# Mutating a minibinder against ApaG

A leucine sits exposed on a β-sheet of the bacterial protein ApaG, offering a greasy foothold near a strand rich in serine and threonine. This surface is the target of an 83-residue minibinder.

Target sequence: MSGRVRALKVEVKTAFLGEEVKPGGGERYMFAYTVTMENTGTIPARLLGRRWVITDANGKRIEVVGEGVVGEHPYLRPGEAFQYTSSAAIETPVGSMHGSYQMVADDGVPFDAPIEPFSLAIPRNKLH

Starting binder: MRRPPFPDPEPAVVTDVRRGRARLTLALAGEVFVLRIRIRRRGDPAAPATLSYRIPPRLARALRNPVYRRFLRVVLRELARRR

Predicted structure:
Amino acid sequence: MSGRVRALKVEVKTAFLGEEVKPGGGERYMFAYTVTMENTGTIPARLLGRRWVITDANGKRIEVVGEGVVGEHPYLRPGEAFQYTSSAAIETPVGSMHGSYQMVADDGVPFDAPIEPFSLAIPRNKLH
Amino acid sequence: MRRPPFPDPEPAVVTDVRRGRARLTLALAGEVFVLRIRIRRRGDPAAPATLSYRIPPRLARALRNPVYRRFLRVVLRELARRR
């Protein structure tokens, strides 16, 4: 059993925010996503960046890569958690997201924390 | 053009919770806002907390956008249910 573990547990909740007309026309469907991340490892780690892949029902894919999250680079000791809420837009009433966070542990070792795929969908009563 | 046709992920918020209080740092409409919230929990752990706050005028203007208004509502609902 190794004594050093670098791990980040990521959970995501979503909510539909509404429809929006893009500049120049066309609809987009806005969603909130609330991310809770927890250091489940044994060594402190800092979030450096994020990568998101967003796919709509037409198979159109958008990749978002950036530094930090919401202007922050959370530093998490073992057992500590950080939560934020952000938004995404897709051109169809349903789609999906997945990605990863780029982390670095206090020993200088980088690691990725995967974000399992989750759905974006308007409420069931609007899918008729 | 380097950015995809979808906008950057705004609105966004970070919620910092302390004993009986929360501070929301909101990014929306190209601006950053701070909303300070007092949290009151009742004895029933299943009941959501009561939140007290005042919307600053600049934030109230931005919340005329229904997407931003719904976003804040989602965030506040999550905060009220958080243990």
């Amino acid at each position: 059993m190794s004594g050093r573990v670098r791990a980040l547990k990521v959970e995501v909740k979503t909510a539909f925010l509404g429809e929006e007309v893009k500049p120049g026309g066309g609809e987009r469907y806005m969603f909130a996503y609330t991310v809770t991340m927890e250091n489940t490892g044994t060594i402190p780690a800092r979030l450096l960046g994020r990568r998101w892949v967003i796919t709509d029902a037409n198979g159109k894919r958008i990749e978002v890569v950036g530094e930090g999250v919401v202007g922050e680079h959370p530093y998490l000791r073992p057992g500590e958690a950080f939560q934020y809420t952000s938004s995404a837009a897709i051109e169809t009433p349903v789609g999906s997201m997945h990605g990863s966070y780029q982390m670095v542990a206090d020993d200088g070792v980088p690691f990725d924390a995967p974000i399992e795929p989750f759905s974006l969908a308007i409420p069931r009563n609007k899918l008729h | 053009m380097r950015r995809p046709p979808f906008p950057d992920p705004e609105p966004a918020v970070v919620t910092d919770v302390r004993r009986g209080r929360a501070r929301l740092t909101l990014a929306l409409a190209g601006e950053v806002f701070v909303l300070r919230i007092r949290i009151r929990r009742r004895g029933d752990p299943a009941a959501p907390a009561t939140l007290s706050y005042r919307i600053p005028p600049r934030l109230a203007r931005a919340l005329r956008n229904p997407v931003y208004r719904r976003f804040l509502r989602v965030v506040l609902r999550e905060l009220a249910r958080r243990r």

All structures here are computed, and every verdict on binding comes from a prediction of the interface, not a measurement.

At the start, the binder's first strand pairs with the backbone of target Thr85 and Ser87. Its second helix lays Val67, Arg70 and Phe71 against that leucine, target Leu17. Each variant is compared with its parent, the best design so far.

## N65L

Q: What does leucine do in place of the binder's loop residue Asn65?

A: Predicted affinity stays about the same. Asn65 only grazes target Glu20, and leucine finds no lasting partner, so little is lost or gained. The parent stays.

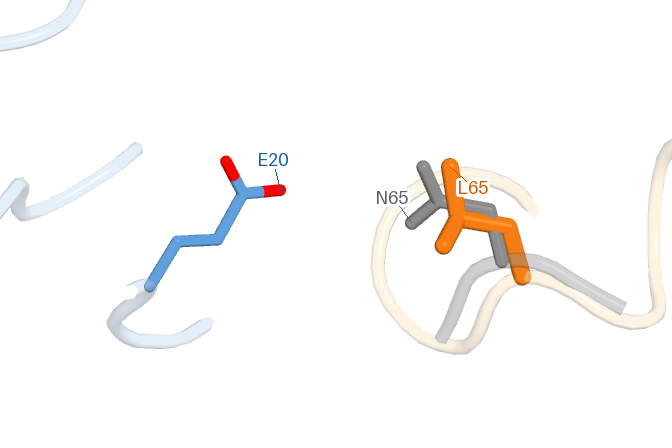
N65L beside target Glu20, with the old side chain gray, the new one orange and target residues blue. Throughout, dashed lines are the polar contacts of just the one model drawn; the discussion ignores those that don't recur across predictions.

## V75F

Q: How does phenylalanine fare at binder Val75, in the second helix?

A: The variant is predicted to bind more weakly and is dropped. Valine rests against target Thr85, whereas phenylalanine hardly reaches it and the binder shifts. The ring is probably too bulky for this spot.

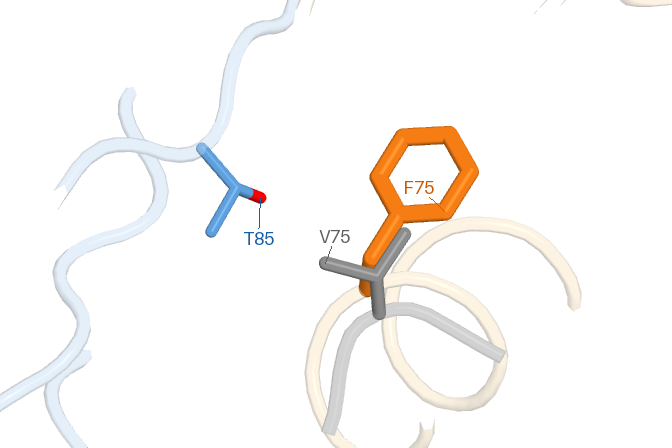
V75F with target Thr85.

## P9G

Q: What if the binder's loop residue Pro9 becomes flexible glycine?

A: Predicted binding hardly changes, so proline stays. A backbone hydrogen bond to target Ser86 fades to a glancing touch, while binder Val67 gains contact with target Glu20, perhaps in compensation.

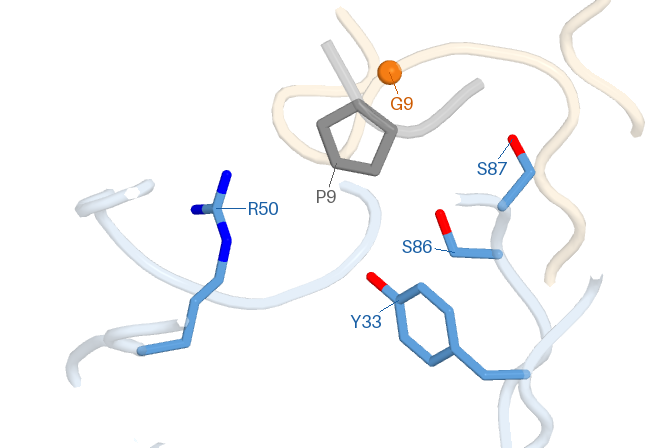
P9G with target Tyr33, Arg50, Ser86 and Ser87.

## P7D

Q: What follows when Pro7, in the same binder loop, becomes aspartate?

A: Predicted affinity increases, making this the new parent. Proline has no steady partner, but aspartate forms a salt bridge and a backbone hydrogen bond with target Arg50. Pairing opposite charges plausibly tethers the loop.

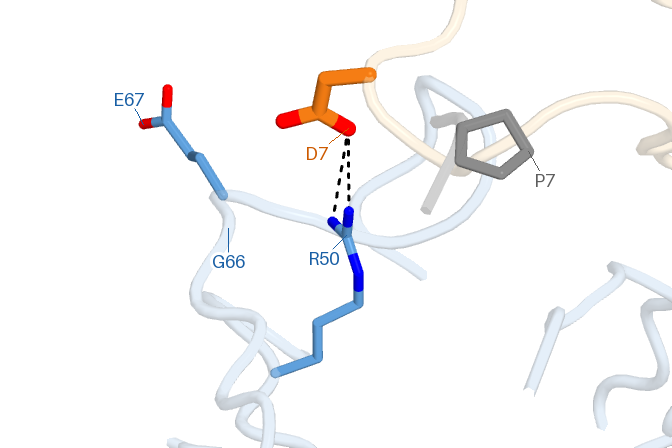
P7D with target Arg50, Gly66 and Glu67, the old binder laid onto the new pose.

## R81F

Q: Does it matter if binder Arg81, in the second helix, becomes phenylalanine?

A: Predicted affinity is about level, and the parent is kept. Neither the charged side chain nor the aromatic one engages the target steadily.

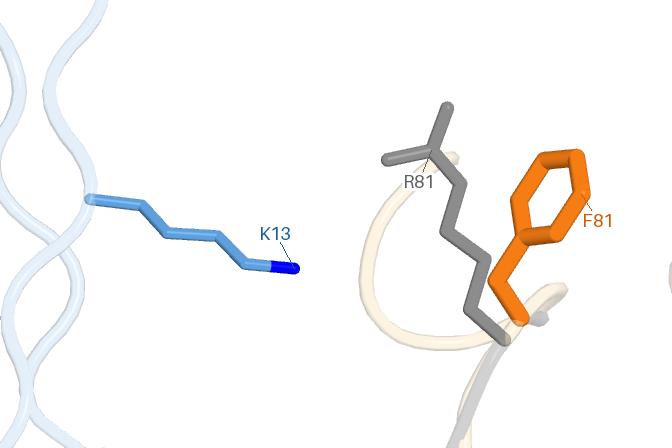
R81F with target Lys13.

## D8S and A12M

Q: How does the binder respond to serine at loop residue Asp8 plus methionine at strand residue Ala12?

A: It is predicted to bind worse, and neither mutation is kept. Asp8 forms a salt bridge with target Arg50, and both touches target Val70 and hydrogen-bonds to its backbone. Serine merely brushes target Ser86.

Met12 retains alanine's contact with target Ser86 and adds Val70, while binder Pro9 loses its bond to that serine. The missing charge pair is a likely cost, but the mutations cannot be judged separately.

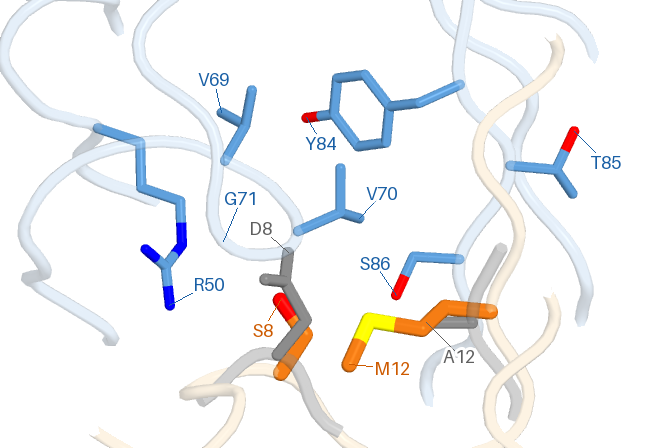
D8S and A12M with target residues including Arg50, Val70 and Ser86.

## P11F

Q: What comes of replacing Pro11, in the binder's first strand, with phenylalanine?

A: Predicted affinity decreases, so the parent stands. Phenylalanine keeps proline's bonds to target Ser87 and reaches Leu17 and Met30, and binder Glu10 gains a salt bridge to target Arg28. However, binder Asp8 lets go of target Val70, and binder Pro9 loses its bond to target Ser86. The loop's losses may outweigh the added contacts.

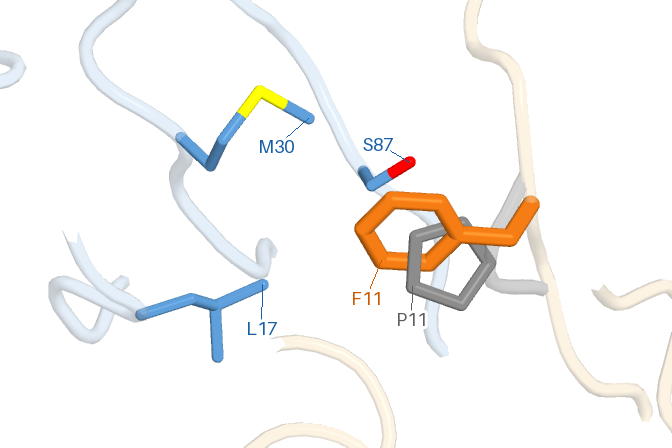
P11F with target Leu17, Met30 and Ser87.

## Y68R

Q: What is the effect of arginine at Tyr68, in the binder's second helix?

A: This variant is predicted to bind more tightly and becomes the parent. Neither residue has a steady target contact. Elsewhere, binder Asp7 loses its backbone bond to target Arg50, and binder Val14 leaves target Phe82. The contacts do not explain the gain.

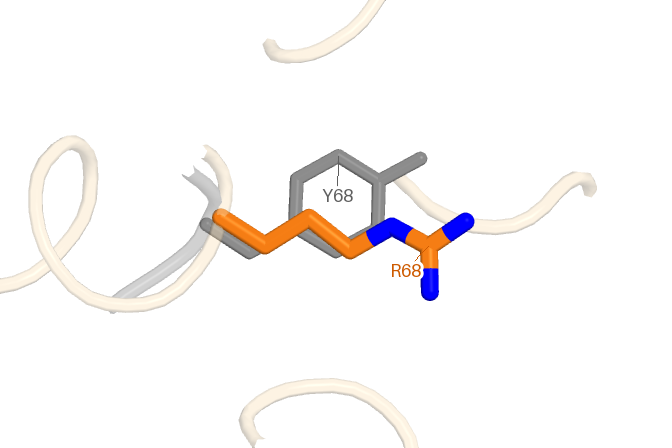
Y68R, with no target residue near enough to draw.

## D8Q and R70F

Q: What if the binder takes glutamine at loop residue Asp8 and phenylalanine at helix residue Arg70?

A: Predicted affinity decreases sharply, and both are discarded. Gln8 keeps the contacts with target Val70 but, being neutral, touches target Arg50 without a salt bridge. Phe70 lies against target Leu17 as arginine does, and binder Val14 regains target Phe82. Losing the aspartate's charge is again a suspect, though phenylalanine may share the blame.

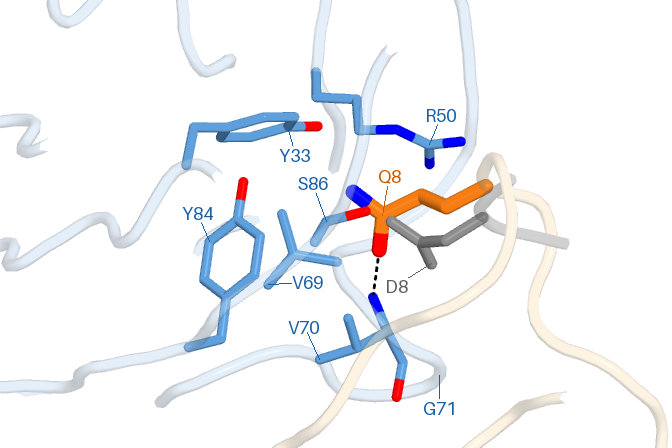
D8Q with target residues including Tyr33, Arg50 and Val70.

## P11A

Q: How does alanine fare at the binder's strand residue Pro11?

A: The variant is predicted to bind better and is carried forward. Proline bonds with target Ser87, whereas alanine sits against Ser86 in a shifted pose. Binder Glu10 now pairs with the backbone of target Ser87, and binder Ala12 takes over from Val13 in pairing with target Thr85. That valine moves onto target Val70, Phe82 and Tyr84.

The strand appears to slide by one residue. Removing proline's rigid ring may permit this, although phenylalanine here produces no such slide, so small size probably matters too.

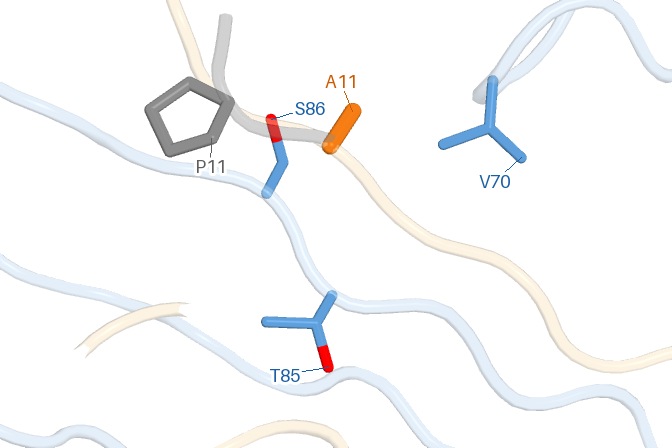
P11A with target Val70, Thr85 and Ser86, the old binder laid onto the new pose.

## A12F

Q: What does phenylalanine do at the binder's next strand position, Ala12?

A: The design is predicted to bind far more weakly, so alanine stays. The ring reaches target Val70, but the backbone pairing with target Thr85 disappears. Binder Glu10 also loses hydrogen bonds to target Ser87, and binder Val13 leaves target Tyr84. The bulk seems to pry the strands apart.

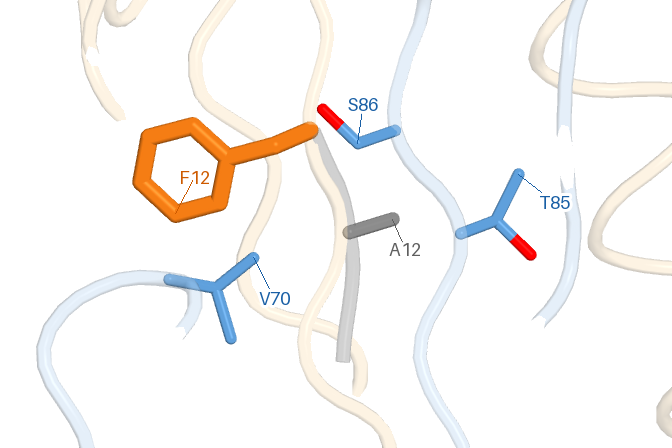
A12F with target Val70, Thr85 and Ser86.

## R70K

Q: What happens when the binder's helix residue Arg70 becomes lysine?

A: Predicted affinity is essentially unchanged, and arginine stays. Lysine, also long and positive, preserves the hydrogen bond to the backbone of target Phe16 and the contact with Leu17. Binder Arg82 gains a hydrogen bond to target Gln83, without evident benefit.

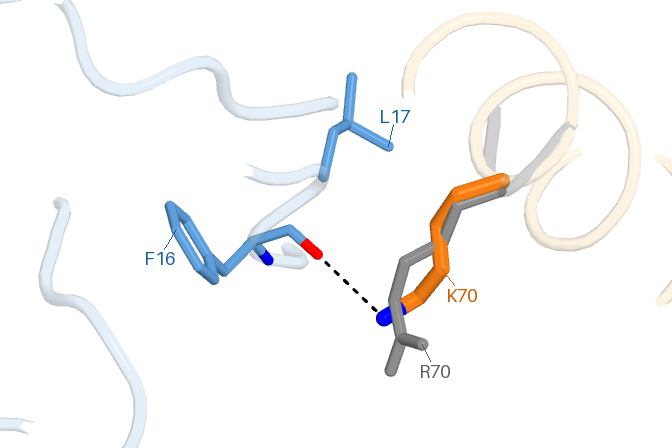
R70K with target Phe16 and Leu17.

## R70E

Q: And if glutamate reverses the charge of binder Arg70?

A: The variant is predicted to bind about as well as the parent, which remains. Glutamate loses the bond to target Phe16 but still leans on Leu17, suggesting that neither that bond nor positive charge is essential.

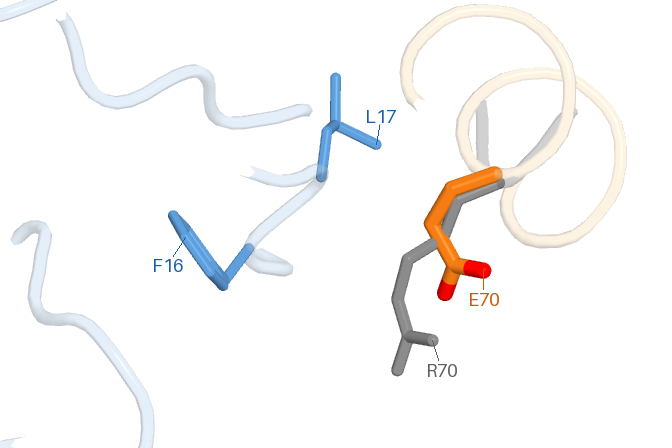
R70E with target Phe16 and Leu17.

## V13M and P66R

Q: What results from methionine at the binder's strand residue Val13, together with arginine at its helix residue Pro66?

A: The variant is predicted to bind far worse and is set aside. Met13 keeps target Val70 and Phe82 but trades Tyr84 for Glu72. Binder position 66 swaps a faint touch on target Leu17 for one on Glu19. Target Ser87 gains contact with binder Phe71 but loses a hydrogen bond to binder Glu10. Branched valine may suit the strand better, but either mutation could be responsible.

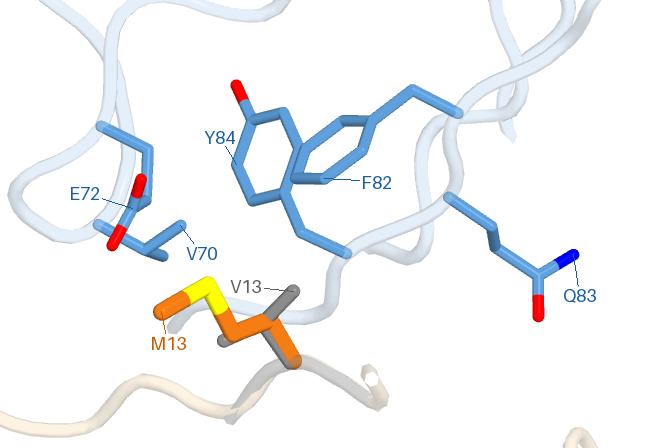
V13M with target Val70, Glu72, Phe82, Gln83 and Tyr84.

## E10M and R81H

Q: How does the binder fare with methionine at strand residue Glu10 and histidine at helix residue Arg81?

A: Predicted affinity increases, and both mutations enter the parent. Met10 keeps the backbone bonds to target Ser86 and Ser87, replacing glutamate's side-chain hydrogen bond to Ser87 with packing. Binder position 81 has no steady contact before or after. Methionine's packing could help, but neither mutation is tested alone.

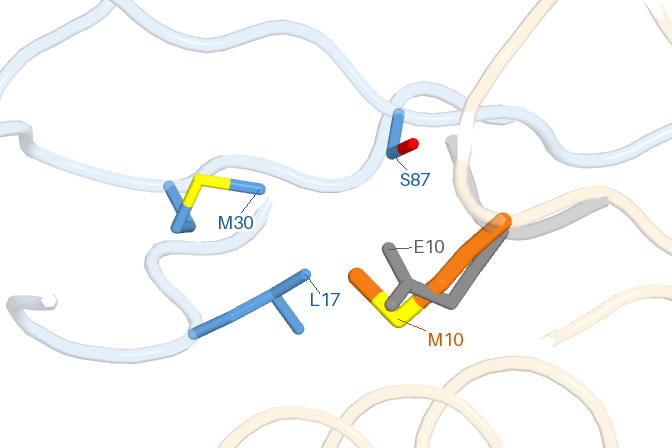
E10M with target Leu17, Met30 and Ser87.

## D7P

Q: What if the binder's loop residue Asp7 returns to proline?

A: Predicted binding is much the same, and aspartate is retained. In this parent Asp7 no longer holds target Arg50, and proline only skims target Arg28. A mutation's value can apparently fade as the interface rearranges.

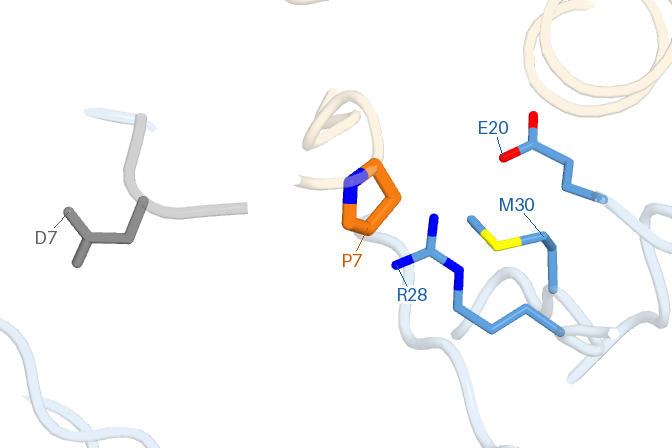
D7P with target Glu20, Arg28 and Met30, the old binder laid onto the new pose.

## M10P

Q: What does proline do at the binder's strand residue Met10?

A: Predicted affinity holds roughly steady, so methionine stays. Proline keeps the pairing and packing with target Ser87 but loses the bond to Ser86. Binder Pro4 gains contact with target Glu67, Gly68 and Glu72, while binder Arg70 loses its bond to target Phe16. These changes may offset one another.

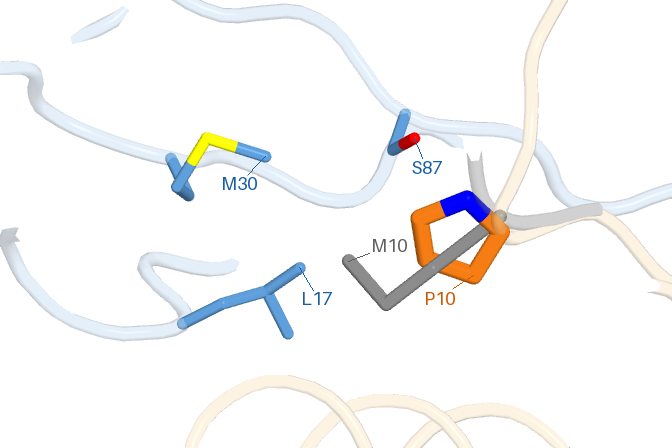
M10P with target Leu17, Met30 and Ser87.

## P7D, E10M, P11A, Y68R and R81H together

The best design carries these mutations and is predicted to bind far more tightly than the starting binder, with a confidently modelled interface.

Final binder: MRRPPFDDPMAAVVTDVRRGRARLTLALAGEVFVLRIRIRRRGDPAAPATLSYRIPPRLARALRNPVRRRFLRVVLRELAHRR

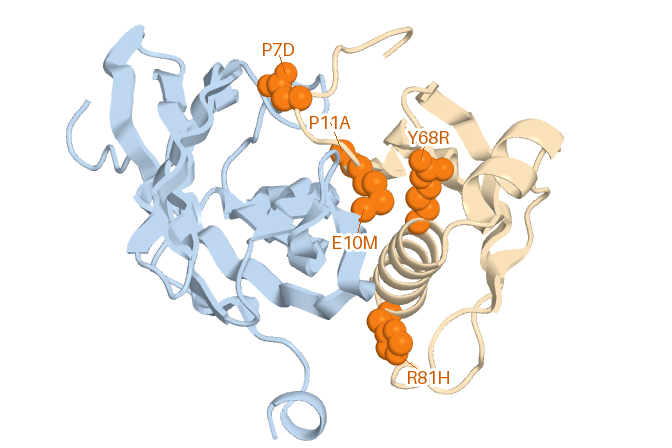
The final complex, with the target pale blue, the binder pale orange and side chains that differ from the start as orange spheres.

## What ApaG wants from a binder

The predictions favor a binder strand whose backbone pairs with target Thr85 and Ser87. Binder position 10 accepts methionine or proline, positions 11 and 12 do best with small alanines, and Val13 fits the hydrophobic patch of target Val70, Phe82 and Tyr84. Binder Asp8, which ends up hydrogen-bonded to target Tyr33 and Ser86, seems worth keeping, though it is only ever mutated alongside another residue.

On the binder's helix, the models favor hydrophobic Val67 and Phe71 around target Leu17, and compact Val75 against target Thr85. Binder position 70 tolerates long side chains of either charge. Further along, binder Glu78 pairs with target Lys13, and binder Arg82 hydrogen-bonds to target Gln83.

The predictions argue against phenylalanine at binder positions 11, 12 and 75, and against combining V13M with P66R. More broadly, they discourage bulk that adds contact at the expense of backbone hydrogen bonds.